Editing a minibinder against a conjugal transfer protein

The target was a conjugal transfer protein from Geodermatophilaceae, possibly a single domain of it.

Target sequence: MAPGHASSSRMRHLLTPLGSGAFRLVVLRAEAFAVIRETCRTAQDGLETGGILLGHQHRDGQLSVSRAGDPGPEAIRKPDSFRRDPAHAQRLADAAWSRDRSIWVGDWHTHPRGPASPSRVDLSTYLALLADPELGFSHFLALVVVPGESGGPVLFPWIITKAEIRSPSLMVESR

Starting binder: DPPQRFRIDRWGNSNAEGPYSEENLRQILADVRERYGDYLTPEELAEADSMNAEELFEFLLELLMELQAAQQ

Predicted complex (target, then binder):
């Protein structure tokens, strides 16, 4: 039996357009983008960087990101992986909640050498978050950031749900 | 009512003590079945029904990777 044919029916279904979920538009507020840009500017060492994304989920299918976190002093940065400083992220989330009831909506991190999509390790993290009984995520925003040469970082948003991964539209708010 | 709790530092995707439960993983599988109809064969579903939580996590991770690839 040829070992490569076990999934041909499944591959056919994968080529069919997938259904759309909530949150077709992500709005990244100017303040949040500024943190991402500055963090990327200071992280020119080929290691991943990133942080928490905090914001609001709206009934009209919009997800807004009001704040982005920097990695924090205890972050672990590697060429192909990133773990943000958990105590730092918690402090940022508490402050954002107090300020405007922003909640944890996702994470951002860089891929210094690409690709623009989540890796297997990234997806494993997102699946674990979605399956965590205490977190209650129905949707998680993964903002993959690729350093640009002249124009600053290039942002690739991904919405991961229990049954879907897709790329929403992204609007970066001007000042 | 309350802010989320942060659990990311544990990377709990690799063992029985991870931040996920089998019940939640089963719900994820059920949502996949409902959304995609015939995506999983009866044989695959029967295999998944016999998996423990760690096996089910890896099974679902492979499905998520396949769904991501289909977006290309």
């Amino acid at each position: 039996m040829a070992p490569g044919h076990a999934s041909s029916s499944r591959m056919r279904h994968l080529l069919t357009p997938l259904g759309s979920g909530a949150f077709r538009l992500v709005v990244l507020r100017a303040e949040a983008f500024a943190v991402i840009r500055e963090t990327c500017r200071t992280a020119q060492d080929g290691l991943e960087t990133g942080g928490i994304l905090l914001g609001h989920q709206h009934r009209d299918g919009q997800l807004s990101v009001s704040r982005a976190g920097d990695p924090g002093p205890e972050a672990i940065r590697k060429p192909d992986s990133f773990r943000r400083d958990p105590a730092h992220a918690q402090r940022l989330a508490d402050a954002a909640w107090s300020r405007d009831r922003s909640i944890w909506v996702g994470d951002w991190h860089t891929h210094p050498r690409g690709p623009a999509s989540p890796s297997r390790v990234d997806l494993s993290t997102y699946l674990a978050l979605l399956a965590d009984p205490e977190l209650g995520f129905s949707h998680f925003l993964a903002l993959v950031v690729v350093p640009g040469e002249s124009g600053g970082p290039v942002l690739f948003p991904w919405i991961i749900t229990k049954a879907e991964i897709r790329s929403p539209s992204l609007m970066v708010e001007s000042r | 009512d309350p802010p989320q709790r942060f659990r990311i530092d544990r990377w709990g995707n690799s063992n029985a003590e991870g931040p996920y439960s089998e019940e939640n993983l089963r719900q994820i599988l059920a949502d996949v079945r409902e959304r995609y109809g015939d995506y999983l064969t009866p044989e695959e579903l029967a295999e998944a029904d016999s998996m423990n939580a760690e096996e089910l996590f890896e099974f679902l991770l492979e499905l998520l990777m396949e769904l991501q690839a289909a977006q290309q």

All structures and outcomes below are a structural model's predictions, plausible but unverified by experiment.

When L64Y was modeled, the complex was stabilized. In the binder's third helix, leucine had packed against target L123, I160 and I165. Tyrosine kept I165, exchanged the others for L127 and L130, and hydrogen-bonded to the target's T161 backbone. It probably suited this site because its ring could cover hydrophobic side chains while its hydroxyl reached a polar partner. This design became the parent.

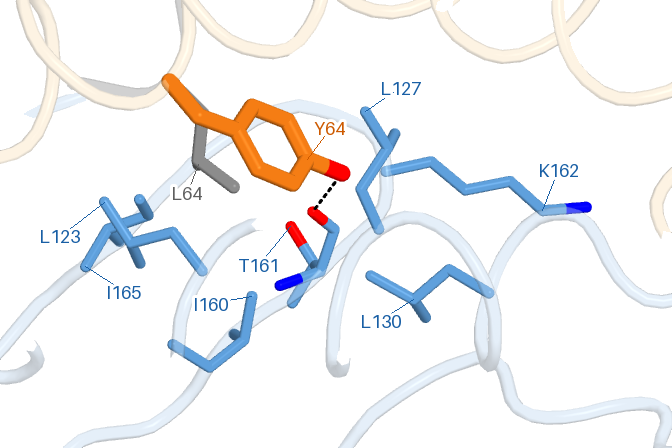
L64Y near target L127, L130, T161 and I165, with the old side chain gray, the new one orange and target residues blue. The close-ups each come from a single predicted structure, whose polar contacts are dashed; the text follows the consensus of the predictions, so the two can differ.

For R35V, in the first helix, the predicted verdict was neutral. Arginine had formed a salt bridge with target E164 and a hydrogen bond to the L18 backbone, whereas valine only packed against A163. Those polar contacts were apparently dispensable, but the parent stayed.

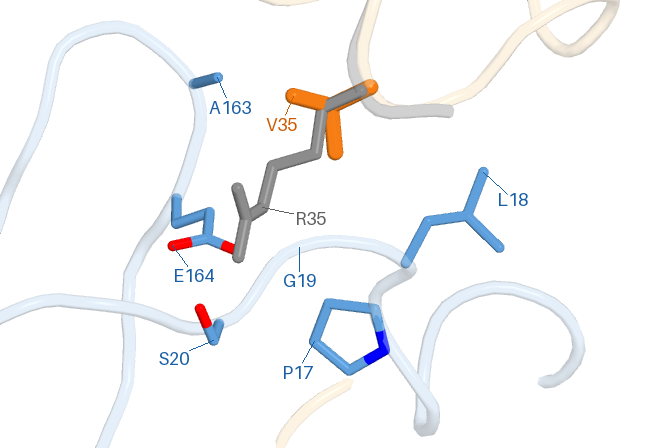
R35V with target L18, A163 and E164.

E66D moved predicted binding in neither direction and was not kept. Shortening this third-helix acid removed its salt bridge to target R10 and left no steady contact, suggesting that the pairing contributed little.

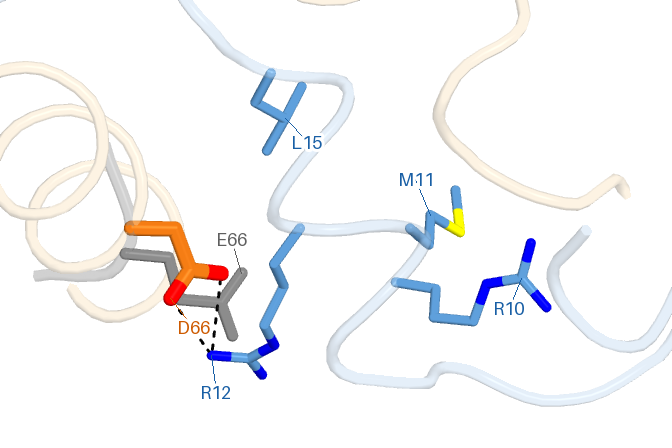
E66D with target R10, M11 and R12.

Binding-wise, the design with F57N and Q68S was predicted to be severely impaired. In the parent's third helix, F57 lay against target S124, L127 and A128, while Q68 hydrogen-bonded to the P118 backbone and packed against W158 and I165. The variant could not be placed reliably. Either smaller, polar replacement might have left a gap, and their effects could not be separated.

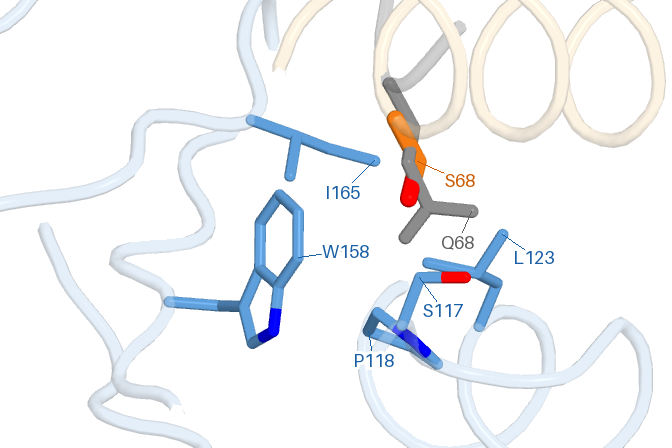
Q68S with target P118, W158 and I165.

When N24Y was modeled, the complex was greatly destabilized. This first-helix asparagine had rested on target A131 and hydrogen-bonded to its backbone. With tyrosine, no dependable binding arrangement emerged. A bulky ring probably could not fit where the small amide had.

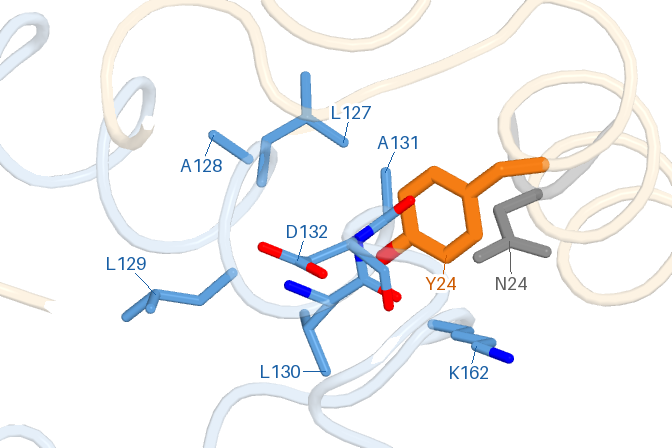
N24Y laid onto the parent's pose, near target L130, A131 and D132.

The verdict on Y20N was a predicted loss. The loop tyrosine had packed against target A131, but asparagine made no lasting contact. Neighboring binder S21 also lost its backbone hydrogen bond to A131 and its packing on P133, so the ring may have helped seat this loop.

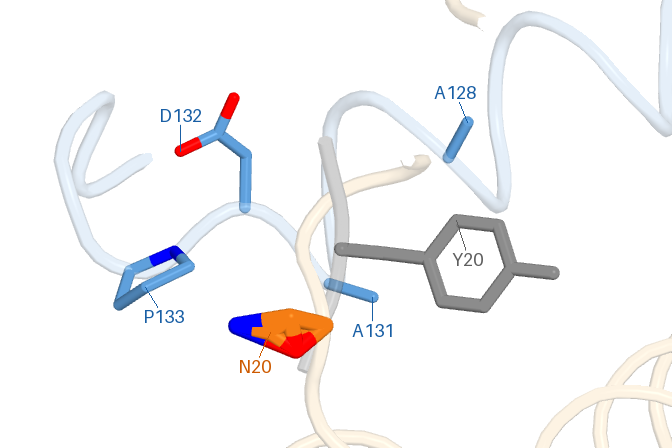
Y20N with target A128, A131 and P133.

R35P together with E66D sent predicted binding sharply downward. Proline gave up arginine's contacts and only grazed target L18, while D66 retained the salt bridge to target R10. Since E66D alone and valine at position 35 had both been tolerated, the likely cause was proline, which lacks the backbone NH a helix needs. Binder I28, in the same helix, also lost contact with target L130.

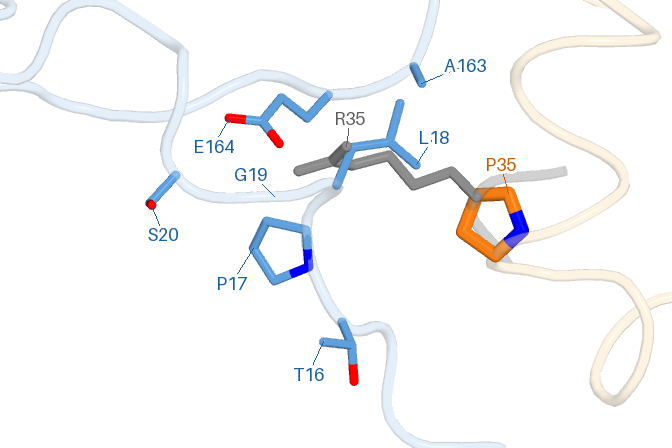
R35P with target L18, A163 and E164.

Binding-wise, the N13Q variant was predicted to be essentially unchanged, and the parent remained. The loop asparagine had no regular target partner, and the longer glutamine merely brushed target R83.

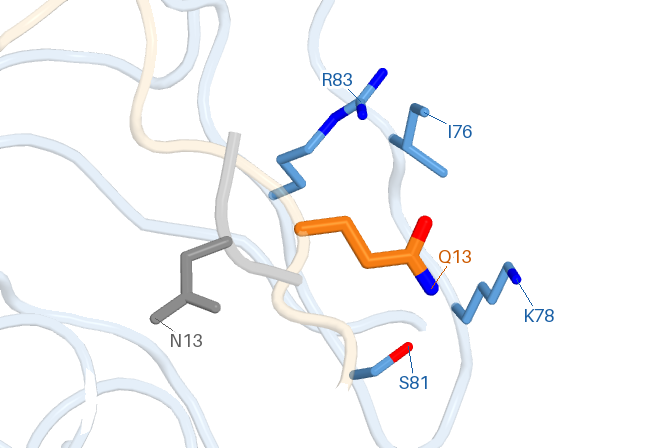
N13Q near target R83, with the old binder laid onto the new pose.

When Y36F was modeled, the complex was strongly destabilized. This first-helix tyrosine had packed against target L14 and P17; phenylalanine touched L14, L18 and A163. Elsewhere, binder S21 lost its hold on target A131 and P133, and binder I28 left L130. Only a hydroxyl had been removed, hinting that polarity mattered here, although the parent's contacts did not explain why.

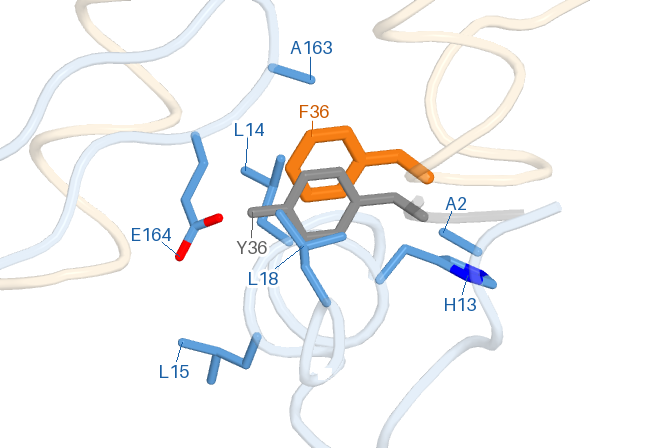
Y36F with target L14, L18 and A163.

S21V with E58R was judged a large predicted loss. Loop residue S21 had shared a backbone hydrogen bond with target A131, and third-helix E58 had a salt bridge with target R120. The variant's position on the target was uncertain. Arginine might have repelled R120, or branched valine might have distorted the loop; neither edit was tested alone.

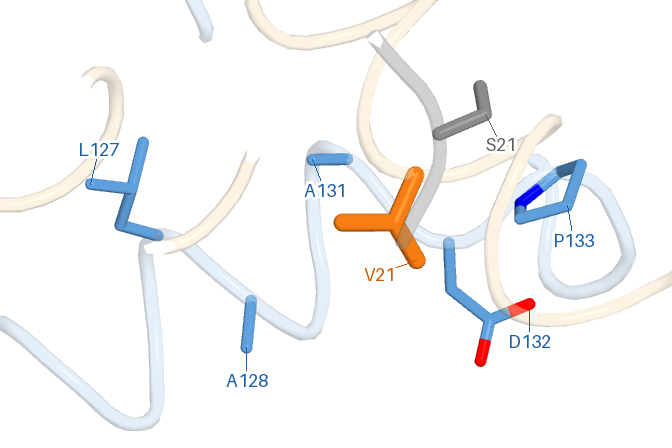
S21V laid onto the parent's pose, near target A131 and P133.

I8L with N13Y left predicted binding level and was not adopted. In the binder's opening loop, leucine preserved isoleucine's packing against target I52 and W104, trading A89 for Q90. Tyrosine at 13 only skimmed target R83. One hydrophobic side chain apparently could stand in for the other at 8, while 13 again seemed peripheral.

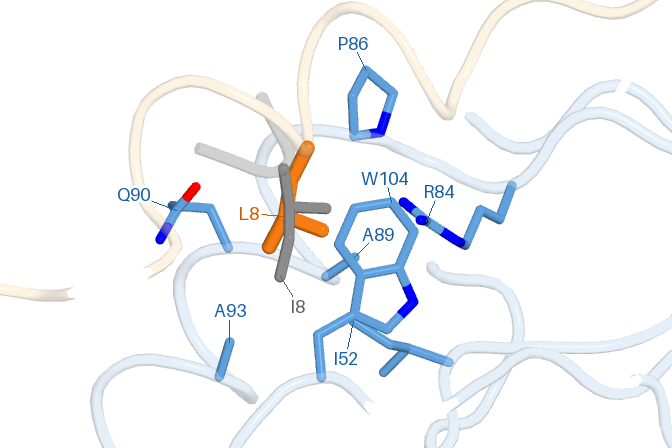
I8L with target I52, A89, Q90 and W104.

Binding-wise, the design with E62L and E66H was predicted to be badly impaired. These third-helix glutamates had formed salt bridges with target R120 and R10, respectively, and the variant found no trustworthy pose. Because the R10 bridge had been expendable in E66D, suspicion fell on E62L, though histidine could have caused trouble of its own.

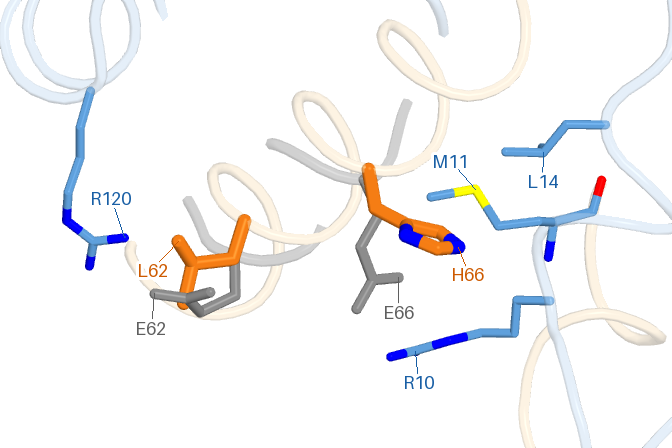
E62L and E66H laid onto the parent's pose, near target R10 and R120.

When D9E and L60M were modeled together, the complex was destabilized. Loop residue 9 kept its backbone hydrogen bond to target Q90 and added packing on A87, while methionine in the third helix touched target L127 as leucine had. The contacts did not account for the decline.

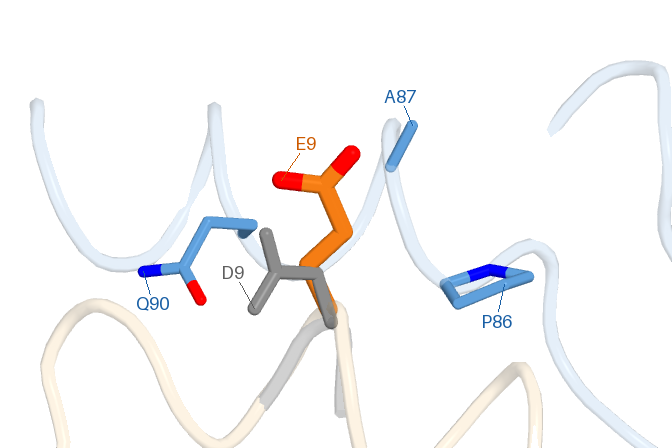
D9E with target P86, A87 and Q90.

For Y36W with E58M, the predicted verdict was a heavy loss. Tryptophan put a larger ring where tyrosine had met target L14 and P17, and methionine removed the charge that paired with target R120. No convincing pose resulted, and either crowding or the missing salt bridge could have been responsible.

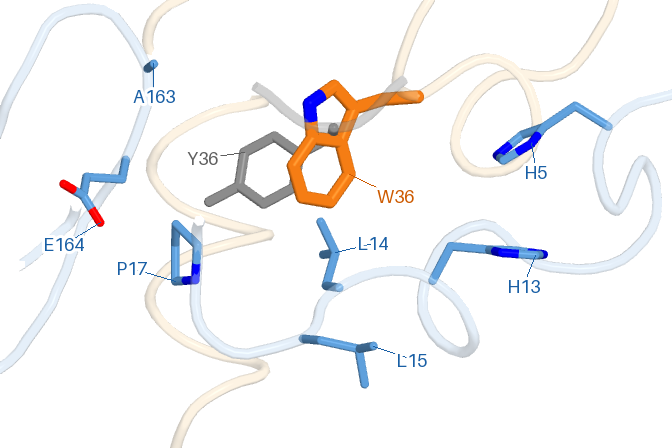
Y36W laid onto the parent's pose, near target L14, P17 and A163.

Y36Q with L61V moved predicted binding upward. Glutamine replaced the ring's packing with a hydrogen bond to the target's A163 backbone. In the third helix, valine kept leucine's contacts with target R120 and S124 and exchanged L123 for L127. Binder Y64 also gained a hydrogen bond to the A163 backbone, while losing L130. A slim polar residue at 36 would fit the poor showing of phenylalanine and tryptophan, but the gain could not be assigned to either edit. This design became the parent.

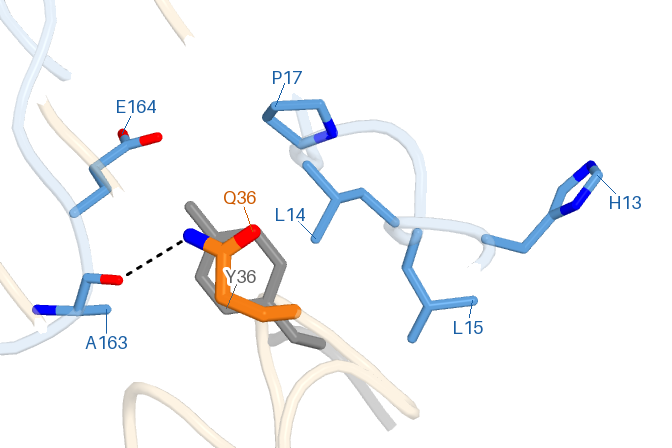
Y36Q with target L14, P17 and A163.

Binding-wise, the design with D9F and Y20I was predicted to match the new parent, which was retained. Phenylalanine packed on target P86, while binder residues 8 and 9 lost their backbone hydrogen bonds to Q90. Isoleucine at 20 kept target A128 but released A131. Given the Y20N result, position 20 may have needed hydrophobic bulk more than a ring, though the paired edits could have offset each other.

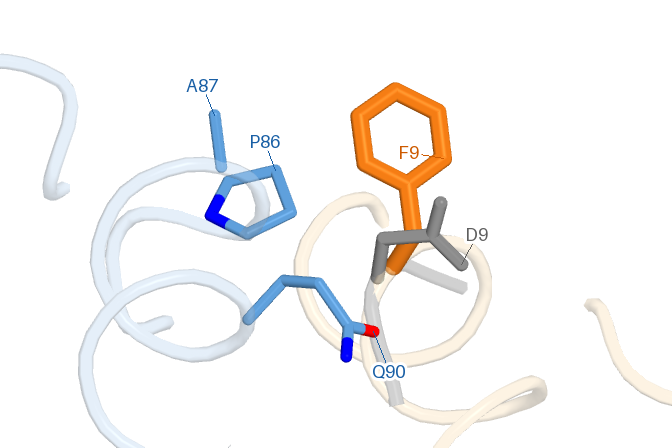
D9F with target P86, A87 and Q90.

When Y39F was modeled, the complex was largely unaffected, and the edit was not kept. The tyrosine, in the loop after the first helix, had touched target L14. Phenylalanine had no persistent contact, so that interaction seemed minor.

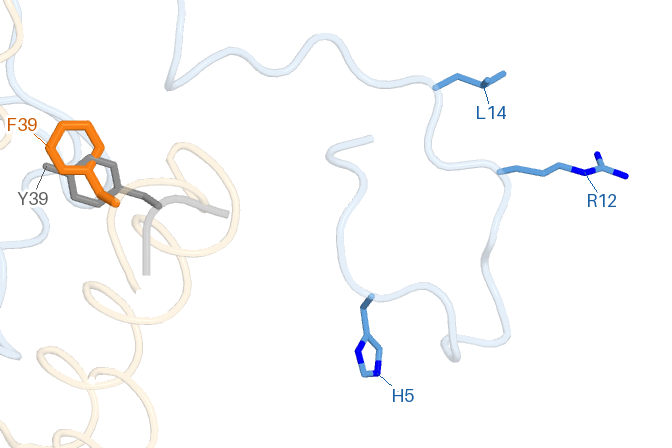
Y39F with target H5, R12 and L14.

The best design overall carried Y36Q, L61V and L64Y. It was predicted to bind far better than the starting binder, with a confidently modeled interface.

Final binder: DPPQRFRIDRWGNSNAEGPYSEENLRQILADVRERQGDYLTPEELAEADSMNAEELFEFLVELYMELQAAQQ

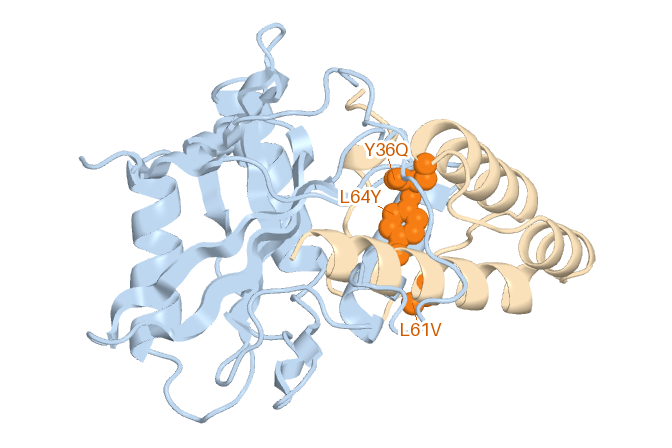
The final complex, with the target pale blue, the binder pale orange and the edited side chains as orange spheres.

The predictions favored a binder that covered the target's hydrophobic surface around L127, I160 and I165 while hydrogen-bonding to nearby backbone. Tyrosine at binder position 64 did both and was the only edit to improve the prediction on its own. Glutamine at 36, reaching target A163, and valine at 61 were favored as a pair. Near target A128 and A131, the predictions favored the small amide of N24 and a sizable hydrophobic residue at 20, with S21 bonding through its backbone.

Binder F57, Q68 and the acids E58 and E62 facing target R120 looked worth preserving, though they, like S21, were changed only in pairs. Binder position 8 accepted either isoleucine or leucine against target W104, and positions 13, 35, 39 and 66 allowed some variation. The predictions argued against proline at 35, a bulky ring at 24, a small polar residue at 20, and phenylalanine or possibly tryptophan at 36.